# Nanobody variants against the phycobilisome degradation protein NblA

Target, NblA from Cyanophyceae: MLIREIVQQALKTRYLTREAEDQLRQLLRSKYDSQDLQAFMNLQNAVMEGQVQQESRPFLDNLLILRDDKLSCI

Starting nanobody, numbered sequentially along the chain: EVQLVESGGGVVQPGGSLRLSCAASGFSVSDSILYWYRQAAGIERELIASILPRDATLYVDSVKGRFTISRDNSENTMYLQMNSLRAEDTGLYYCAARDLSAPDIFYFYWGQGTLVTVSS

Predicted starting complex, target first:
Amino acid sequence: MLIREIVQQALKTRYLTREAEDQLRQLLRSKYDSQDLQAFMNLQNAVMEGQVQQESRPFLDNLLILRDDKLSCI
Amino acid sequence: EVQLVESGGGVVQPGGSLRLSCAASGFSVSDSILYWYRQAAGIERELIASILPRDATLYVDSVKGRFTISRDNSENTMYLQMNSLRAEDTGLYYCAARDLSAPDIFYFYWGQGTLVTVSS
């Protein structure tokens, strides 16, 4: 399964499962092309803006109302 | 705690060279996607280069053949070698990292930035 296919499914359902997140982690460790990288960056933006909910981090979303690219805040 | 510290910025003439460093702590660069971004005055921060685990690299067209991203896992440090510098390369250069071992793969760590000025 390609990164772009996982991203498309998560954007469609507005939900990223733990299983899909783990698949993305493994695929990001392998060789991928610029289309897959762009797709992943689009998913990241959607998660940061609250358009896609992560199964793995619902509590963190409640704590970071104003998401930005400095998500080092606890 | 995670920290990224850039260094090596400065003033350089057109056609010159500069090497930026990004020292990481709190995570391993070896299982990370690492990035260089730059930001010129009045525009958005733009991705210019990335290096993946297993050292696959990606560059935007404007820097291909002039810039080289690399990684030294033993020093936990990433580099950007910049050659044939042009005035349009002037800006703040940020390193960034995505640690693939982290529980949440969407966390994106940023450095503070190092200034590169290309002027005669």

All structures and effects on binding were predicted by a computer model, and none was measured.

## 1. L100D

L100D, in CDR3, was predicted to be neutral, so the starting design remained the incumbent. The leucine had rested against target L28 and R29, with backbone hydrogen bonds to R25 and R29; aspartate kept only the bond to R29. As the pose shifted, binder D31 lost its salt bridge to target R29, while binder P103 and D104 reached target L60, perhaps offsetting the losses.

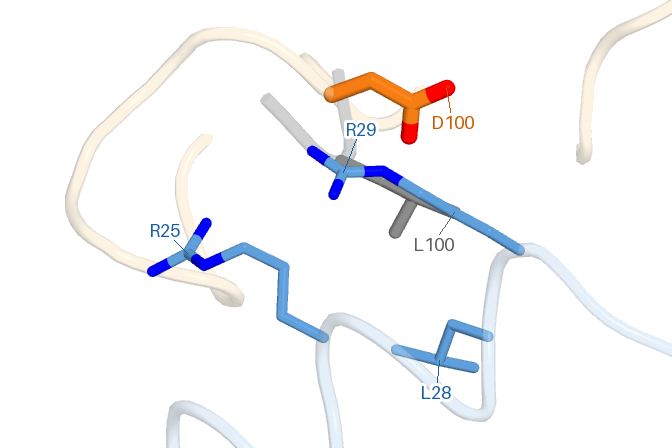
L100D beside target R25, L28 and R29, with the old side chain in gray, the new one in orange and target residues in blue. Each close-up shows one of several predicted models, with close polar atoms joined by dashes; the text follows the consensus of the predictions, so the two can differ.

## 2. L100G

The L100G mutant was predicted to bind more weakly. Glycine removed the side chain that had covered target L28 and R29 and may have loosened the loop. The model could not place this mutant reliably, so its contacts were unknown.

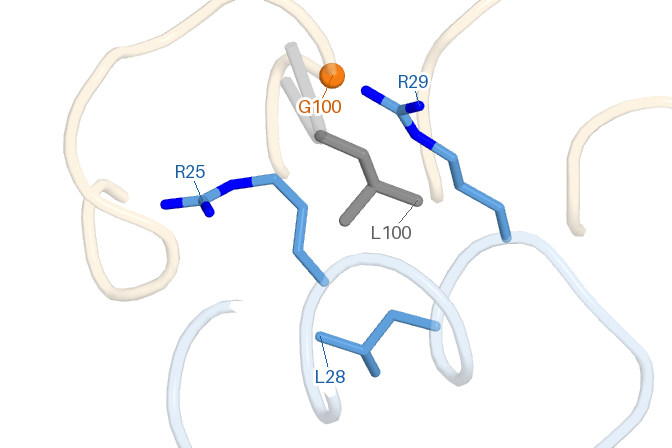
L100G with target R25, L28 and R29.

## 3. R98T

R98T, in CDR3, was expected to help, and this mutant became the incumbent. Threonine kept the arginine's contact with target F40 but gave up its hydrogen bond to Q44. The pose shifted, bringing binder Y35, L58 and P103 against target L37, D33 and L63, respectively. A short, uncharged side chain may have let the binder settle better against this partly hydrophobic surface.

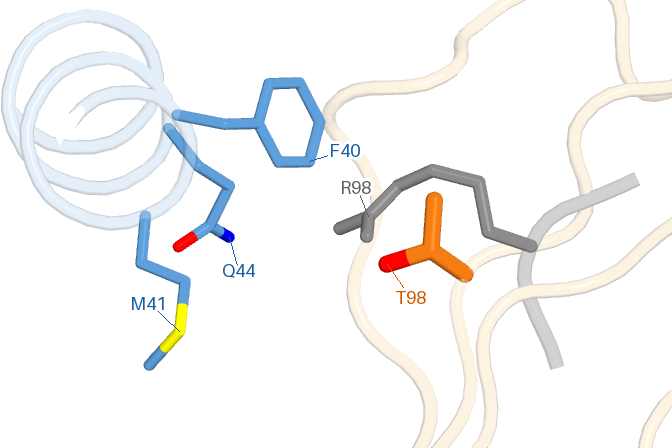
R98T with target F40, M41 and Q44.

## 4. D104Y

The CDR3 edit D104Y was predicted to be deleterious. In the incumbent, the aspartate formed a salt bridge with target R57 and touched L60, although it lay near the like-charged E21. Tyrosine instead leaned on target S56, R57 and P58 and hydrogen-bonded to D61 in an altered pose. These contacts apparently did not make up for the salt bridge.

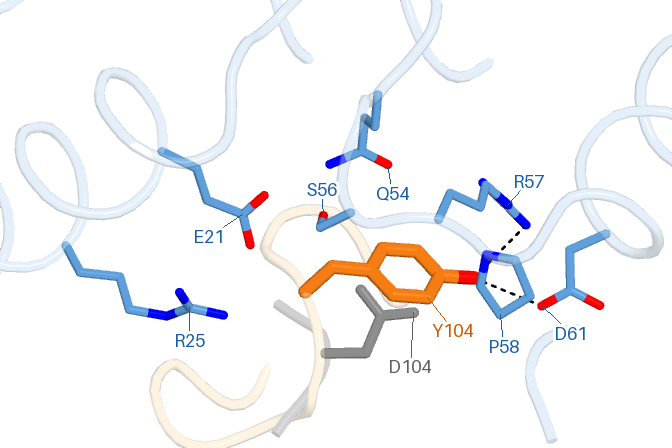
D104Y with target E21, S56, R57, P58 and D61, the old binder overlaid on the new pose.

## 5. L100D

With R98T now present, L100D was expected to hurt. Aspartate formed salt bridges with target R25 and R29, replacing the leucine's packing and backbone hydrogen bonds. The binder moved, and its I33 and P53 left target L28 and R29. Charge pairing seemed a poor trade for that fit, and the earlier neutral result suggested that the cost depended on the surrounding sequence.

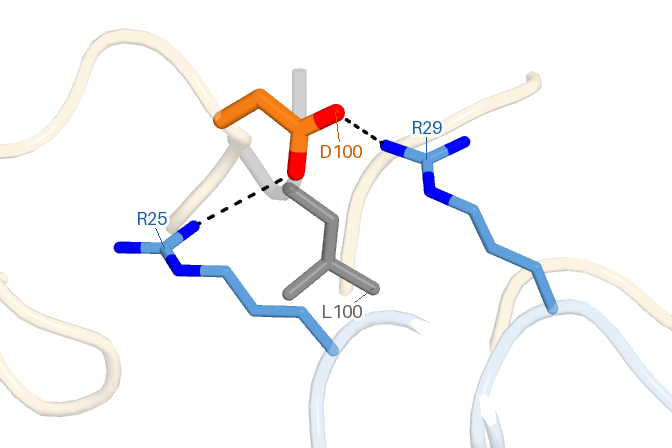
L100D with target R25 and R29, the old binder overlaid on the new pose.

## 6. F106P

By the model, F106P made the nanobody less likely to bind. This CDR3 phenylalanine had nestled among target L16, E21, F40, L43, Q44, V47 and Q54, with a backbone hydrogen bond to Q44. Proline, in a shifted pose, reached only V47 and Q54, probably leaving a largely hydrophobic pocket underfilled.

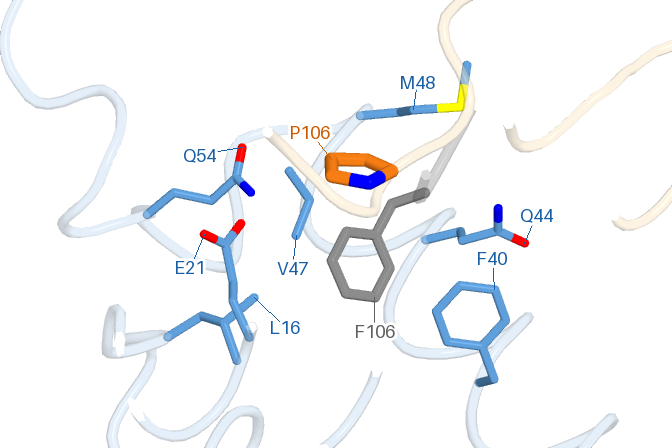
F106P with target L16, F40, Q44, V47 and Q54.

## 7. I105R

I105R, in CDR3, was predicted to be strongly deleterious. The isoleucine had lain against target R25. Arginine reached target S56 and R57 and made hydrogen bonds involving the backbone, but its charge came close to target R18. Binder L100 also lost its backbone bond to target R25 as the pose changed. Repulsion in this arginine-rich region plausibly contributed.

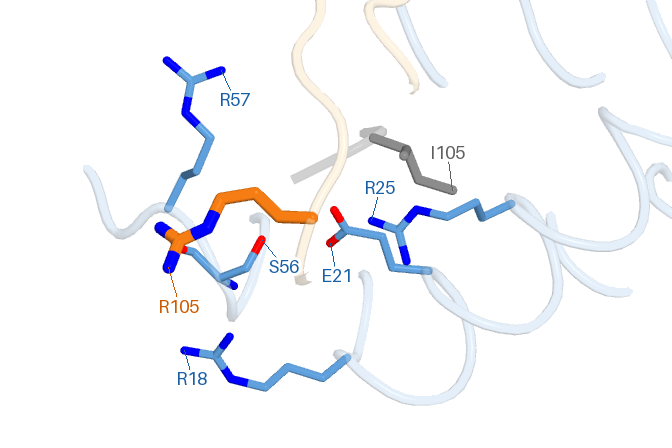
I105R with target R18, R25, S56 and R57, the old binder overlaid on the new pose.

## 8. L100E

Weaker binding was predicted for L100E. Glutamate touched target R29 and formed a salt bridge with it, but lacked the leucine's contact with L28 and its backbone hydrogen bonds. As in mutant 5, binder I33 and P53 were pulled off target L28 and R29, again suggesting that nonpolar packing was worth more here than an opposite charge.

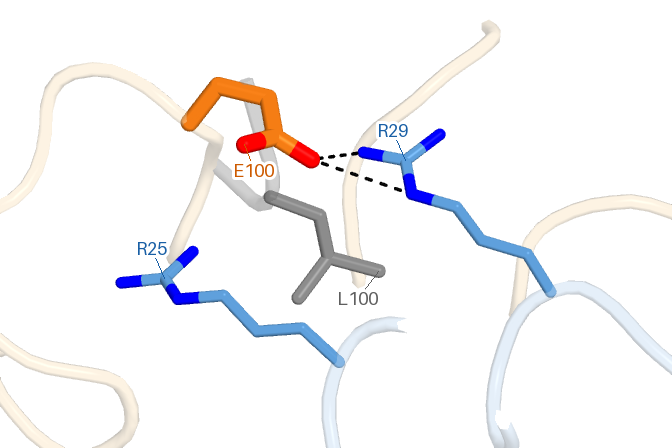
L100E with target R25 and R29, the old binder overlaid on the new pose.

## 9. L100G

Repeated on the R98T incumbent, L100G was expected to hurt severely. Once more the model found no trustworthy arrangement of the complex. Losing the leucine's hold on target L28 and R29, along with added loop flexibility, was a reasonable explanation that the contacts could not confirm.

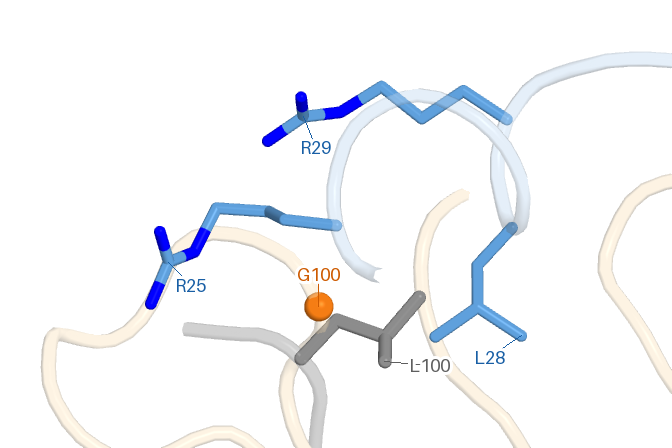
L100G with target R25, L28 and R29.

## 10. L58N

The CDR2 mutant L58N was predicted to bind more tightly and became the incumbent, with R98T retained. Leucine had touched target D33 and L37, whereas asparagine sat against S34; binder Y35 also lost contact with target L37. A small amide probably suited the polar patch at target D33 and S34 better than a hydrocarbon did.

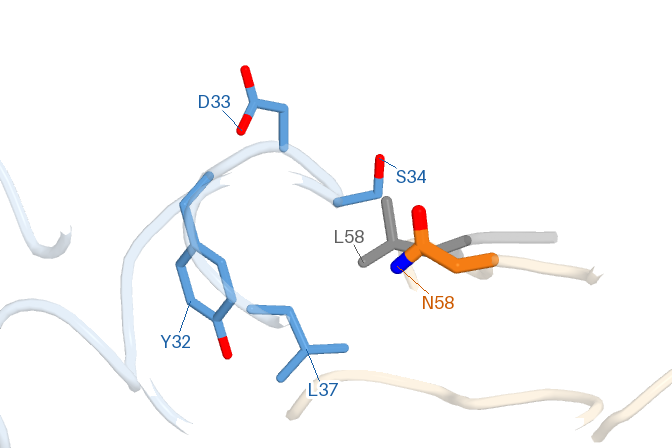
L58N with target Y32, D33, S34 and L37.

## 11. D104S

D104S left the binder less likely to bind, by the model. Serine only grazed target E21, R25 and Q54, giving up the salt bridge to R57 and the contact with L60. Binder F108 also came away from target F40 and M41. Together with D104Y, this implied that pairing with R57 outweighed any repulsion from E21.

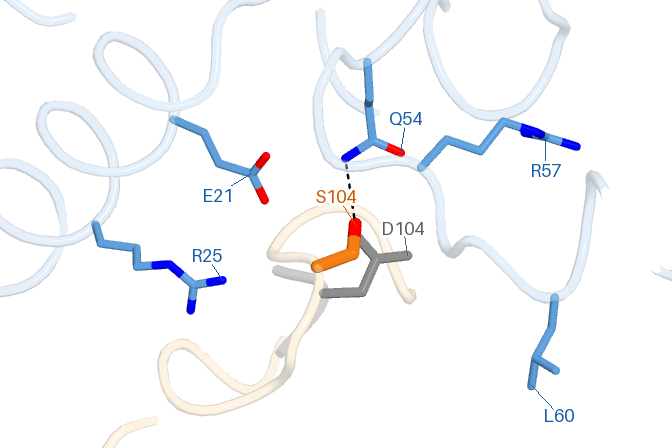
D104S with target E21, R25, Q54, R57 and L60.

## 12. F108Q

F108Q, in CDR3, was expected to make little difference and was not kept. The ring had covered target F40, M41 and Q44, while glutamine simply hydrogen-bonded to Q44. New contacts from binder I33, L47 and T98, to target F40, M41 and Q44 respectively, may have compensated.

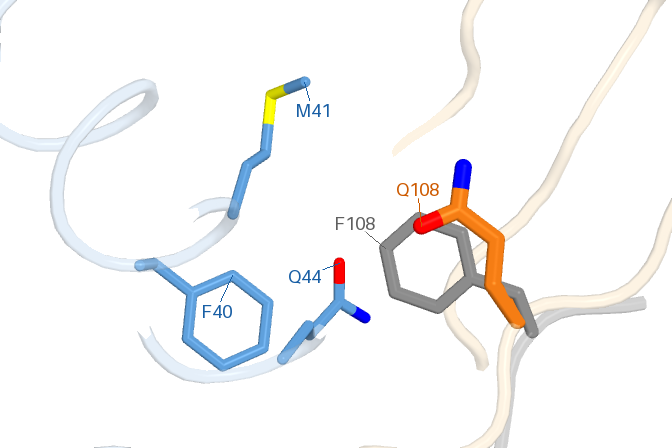
F108Q with target F40, M41 and Q44.

## 13. A102R

The prediction for the CDR3 edit A102R was neutral, and the incumbent stayed. Alanine and arginine made the same backbone hydrogen bond to target R25, and the longer side chain added no contact. This position appeared to act through its main chain.

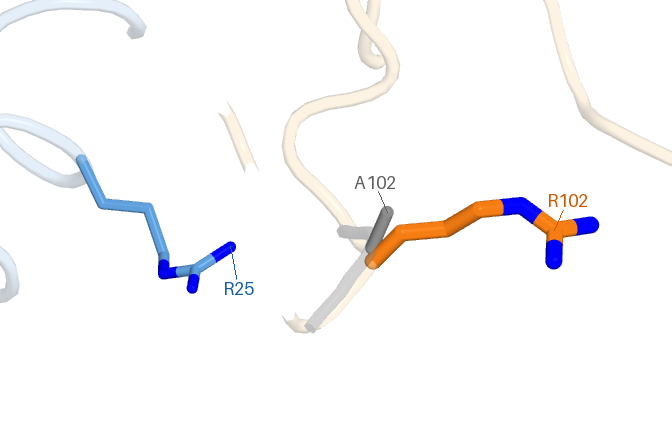
A102R with target R25.

## 14. F106Y

The F106Y mutant was predicted to bind far more weakly. Tyrosine touched the same target residues as phenylalanine and gained a hydrogen bond to E21, but lost the backbone bond to Q44. Binder Y35 and F108 also parted from target M41 and F40, respectively. The contacts alone did not explain so large a drop; the hydroxyl may have been costly to bury in a snug pocket.

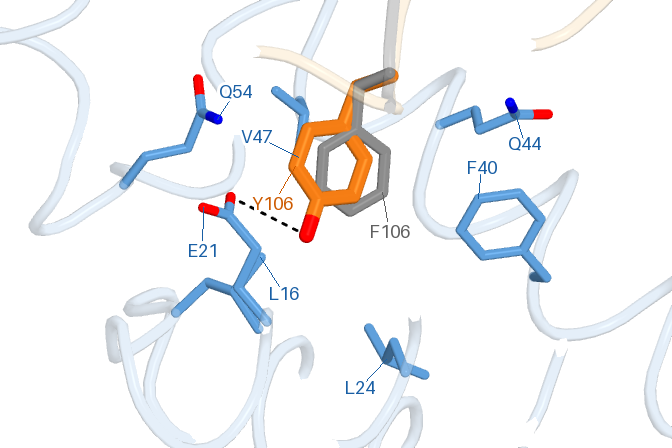
F106Y with target L16, E21, F40, Q44, V47 and Q54.

## 15. I105L

I105L was expected to hurt greatly. Where isoleucine had touched only target R25, leucine also met E21, L24, L28 and F40 and made a backbone hydrogen bond to E21. However, binder P103 left target L63, and binder F106 lost its contact with target E21 and its backbone bond to Q44. Since arginine had also disturbed its neighbours, the beta-branched isoleucine may have been holding the loop in shape.

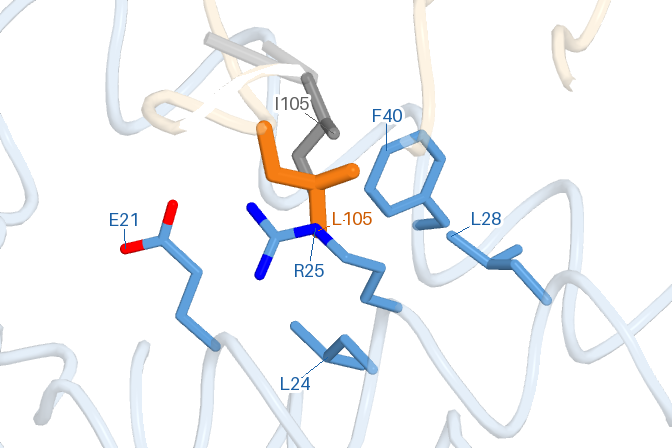
I105L with target E21, L24, R25, L28 and F40.

## 16. Y35R

With Y35R in CDR1, the nanobody was much less likely to bind, by the model. Arginine preserved the tyrosine's contact with target M41 and added a hydrogen bond to Q44. Meanwhile binder F106 lost its backbone bond to that glutamine, and binder F108 left target F40 and M41. A charge beside this hydrophobic patch may have been poorly tolerated.

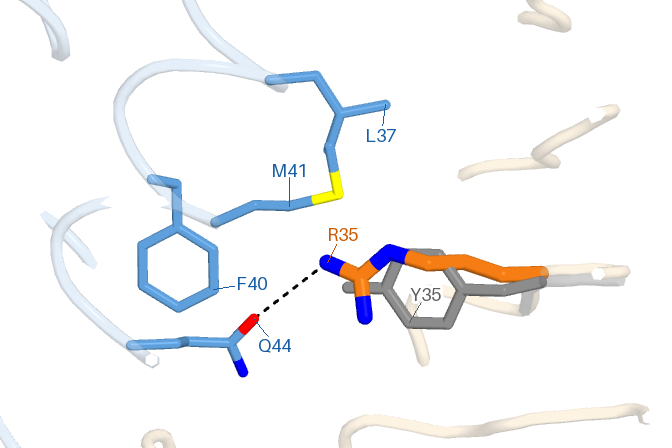
Y35R with target L37, F40, M41 and Q44.

## 17. L52N

L52N, in CDR2, was predicted to be beneficial and was carried forward. Asparagine kept the leucine's contact with target Y32 and added hydrogen bonds to the backbone of target L28 and S30. Binder R54 and A56 also engaged target K31. The amide probably satisfied exposed main-chain groups where the target helix gave way to a loop, which leucine could not do.

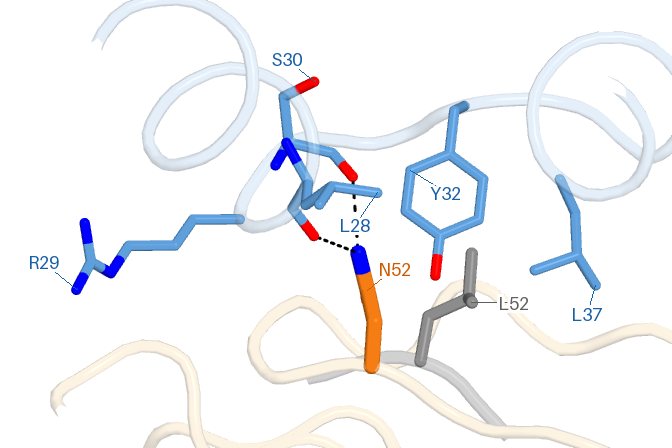
L52N with target L28, R29, S30, Y32 and L37.

## Final design and what the predictions favored

The best design was R98T+L58N+L52N, predicted to bind far more tightly than the start, with a confidently modelled interface.

Final sequence: EVQLVESGGGVVQPGGSLRLSCAASGFSVSDSILYWYRQAAGIERELIASINPRDATNYVDSVKGRFTISRDNSENTMYLQMNSLRAEDTGLYYCAATDLSAPDIFYFYWGQGTLVTVSS

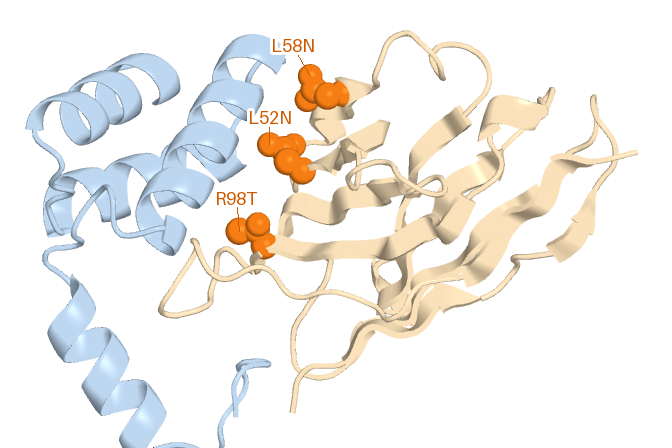
The final complex, with the target in pale blue, the binder in pale orange and the side chains changed by R98T+L58N+L52N as orange spheres.

The predictions favored a CDR3 with closely fitted hydrophobic side chains: phenylalanine at 106 in the pocket around target L16, F40, L43 and V47, isoleucine at 105 against target R25, and leucine at 100 over target L28 and R29. They also favored aspartate at 104, paired with target R57, and threonine over arginine at 98. In CDR1, tyrosine at 35 was preferred to arginine beside target M41. Binder positions 102 and 108 each tolerated the one replacement tried.

In CDR2, the model preferred small polar amides to leucines. In the final complex, binder N52 hydrogen-bonded to the target backbone at L28 and S30, and binder N58 did so at S34.

The predictions argued against glycine or an acidic residue at binder position 100, arginine at 35 or 105, loss of the charge at 104, and proline at 106. Even the conservative edits F106Y and I105L were strongly disfavored. An extra hydrogen bond or broader packing at one position was often not enough for predicted binding to improve when neighbouring residues lost their own contacts.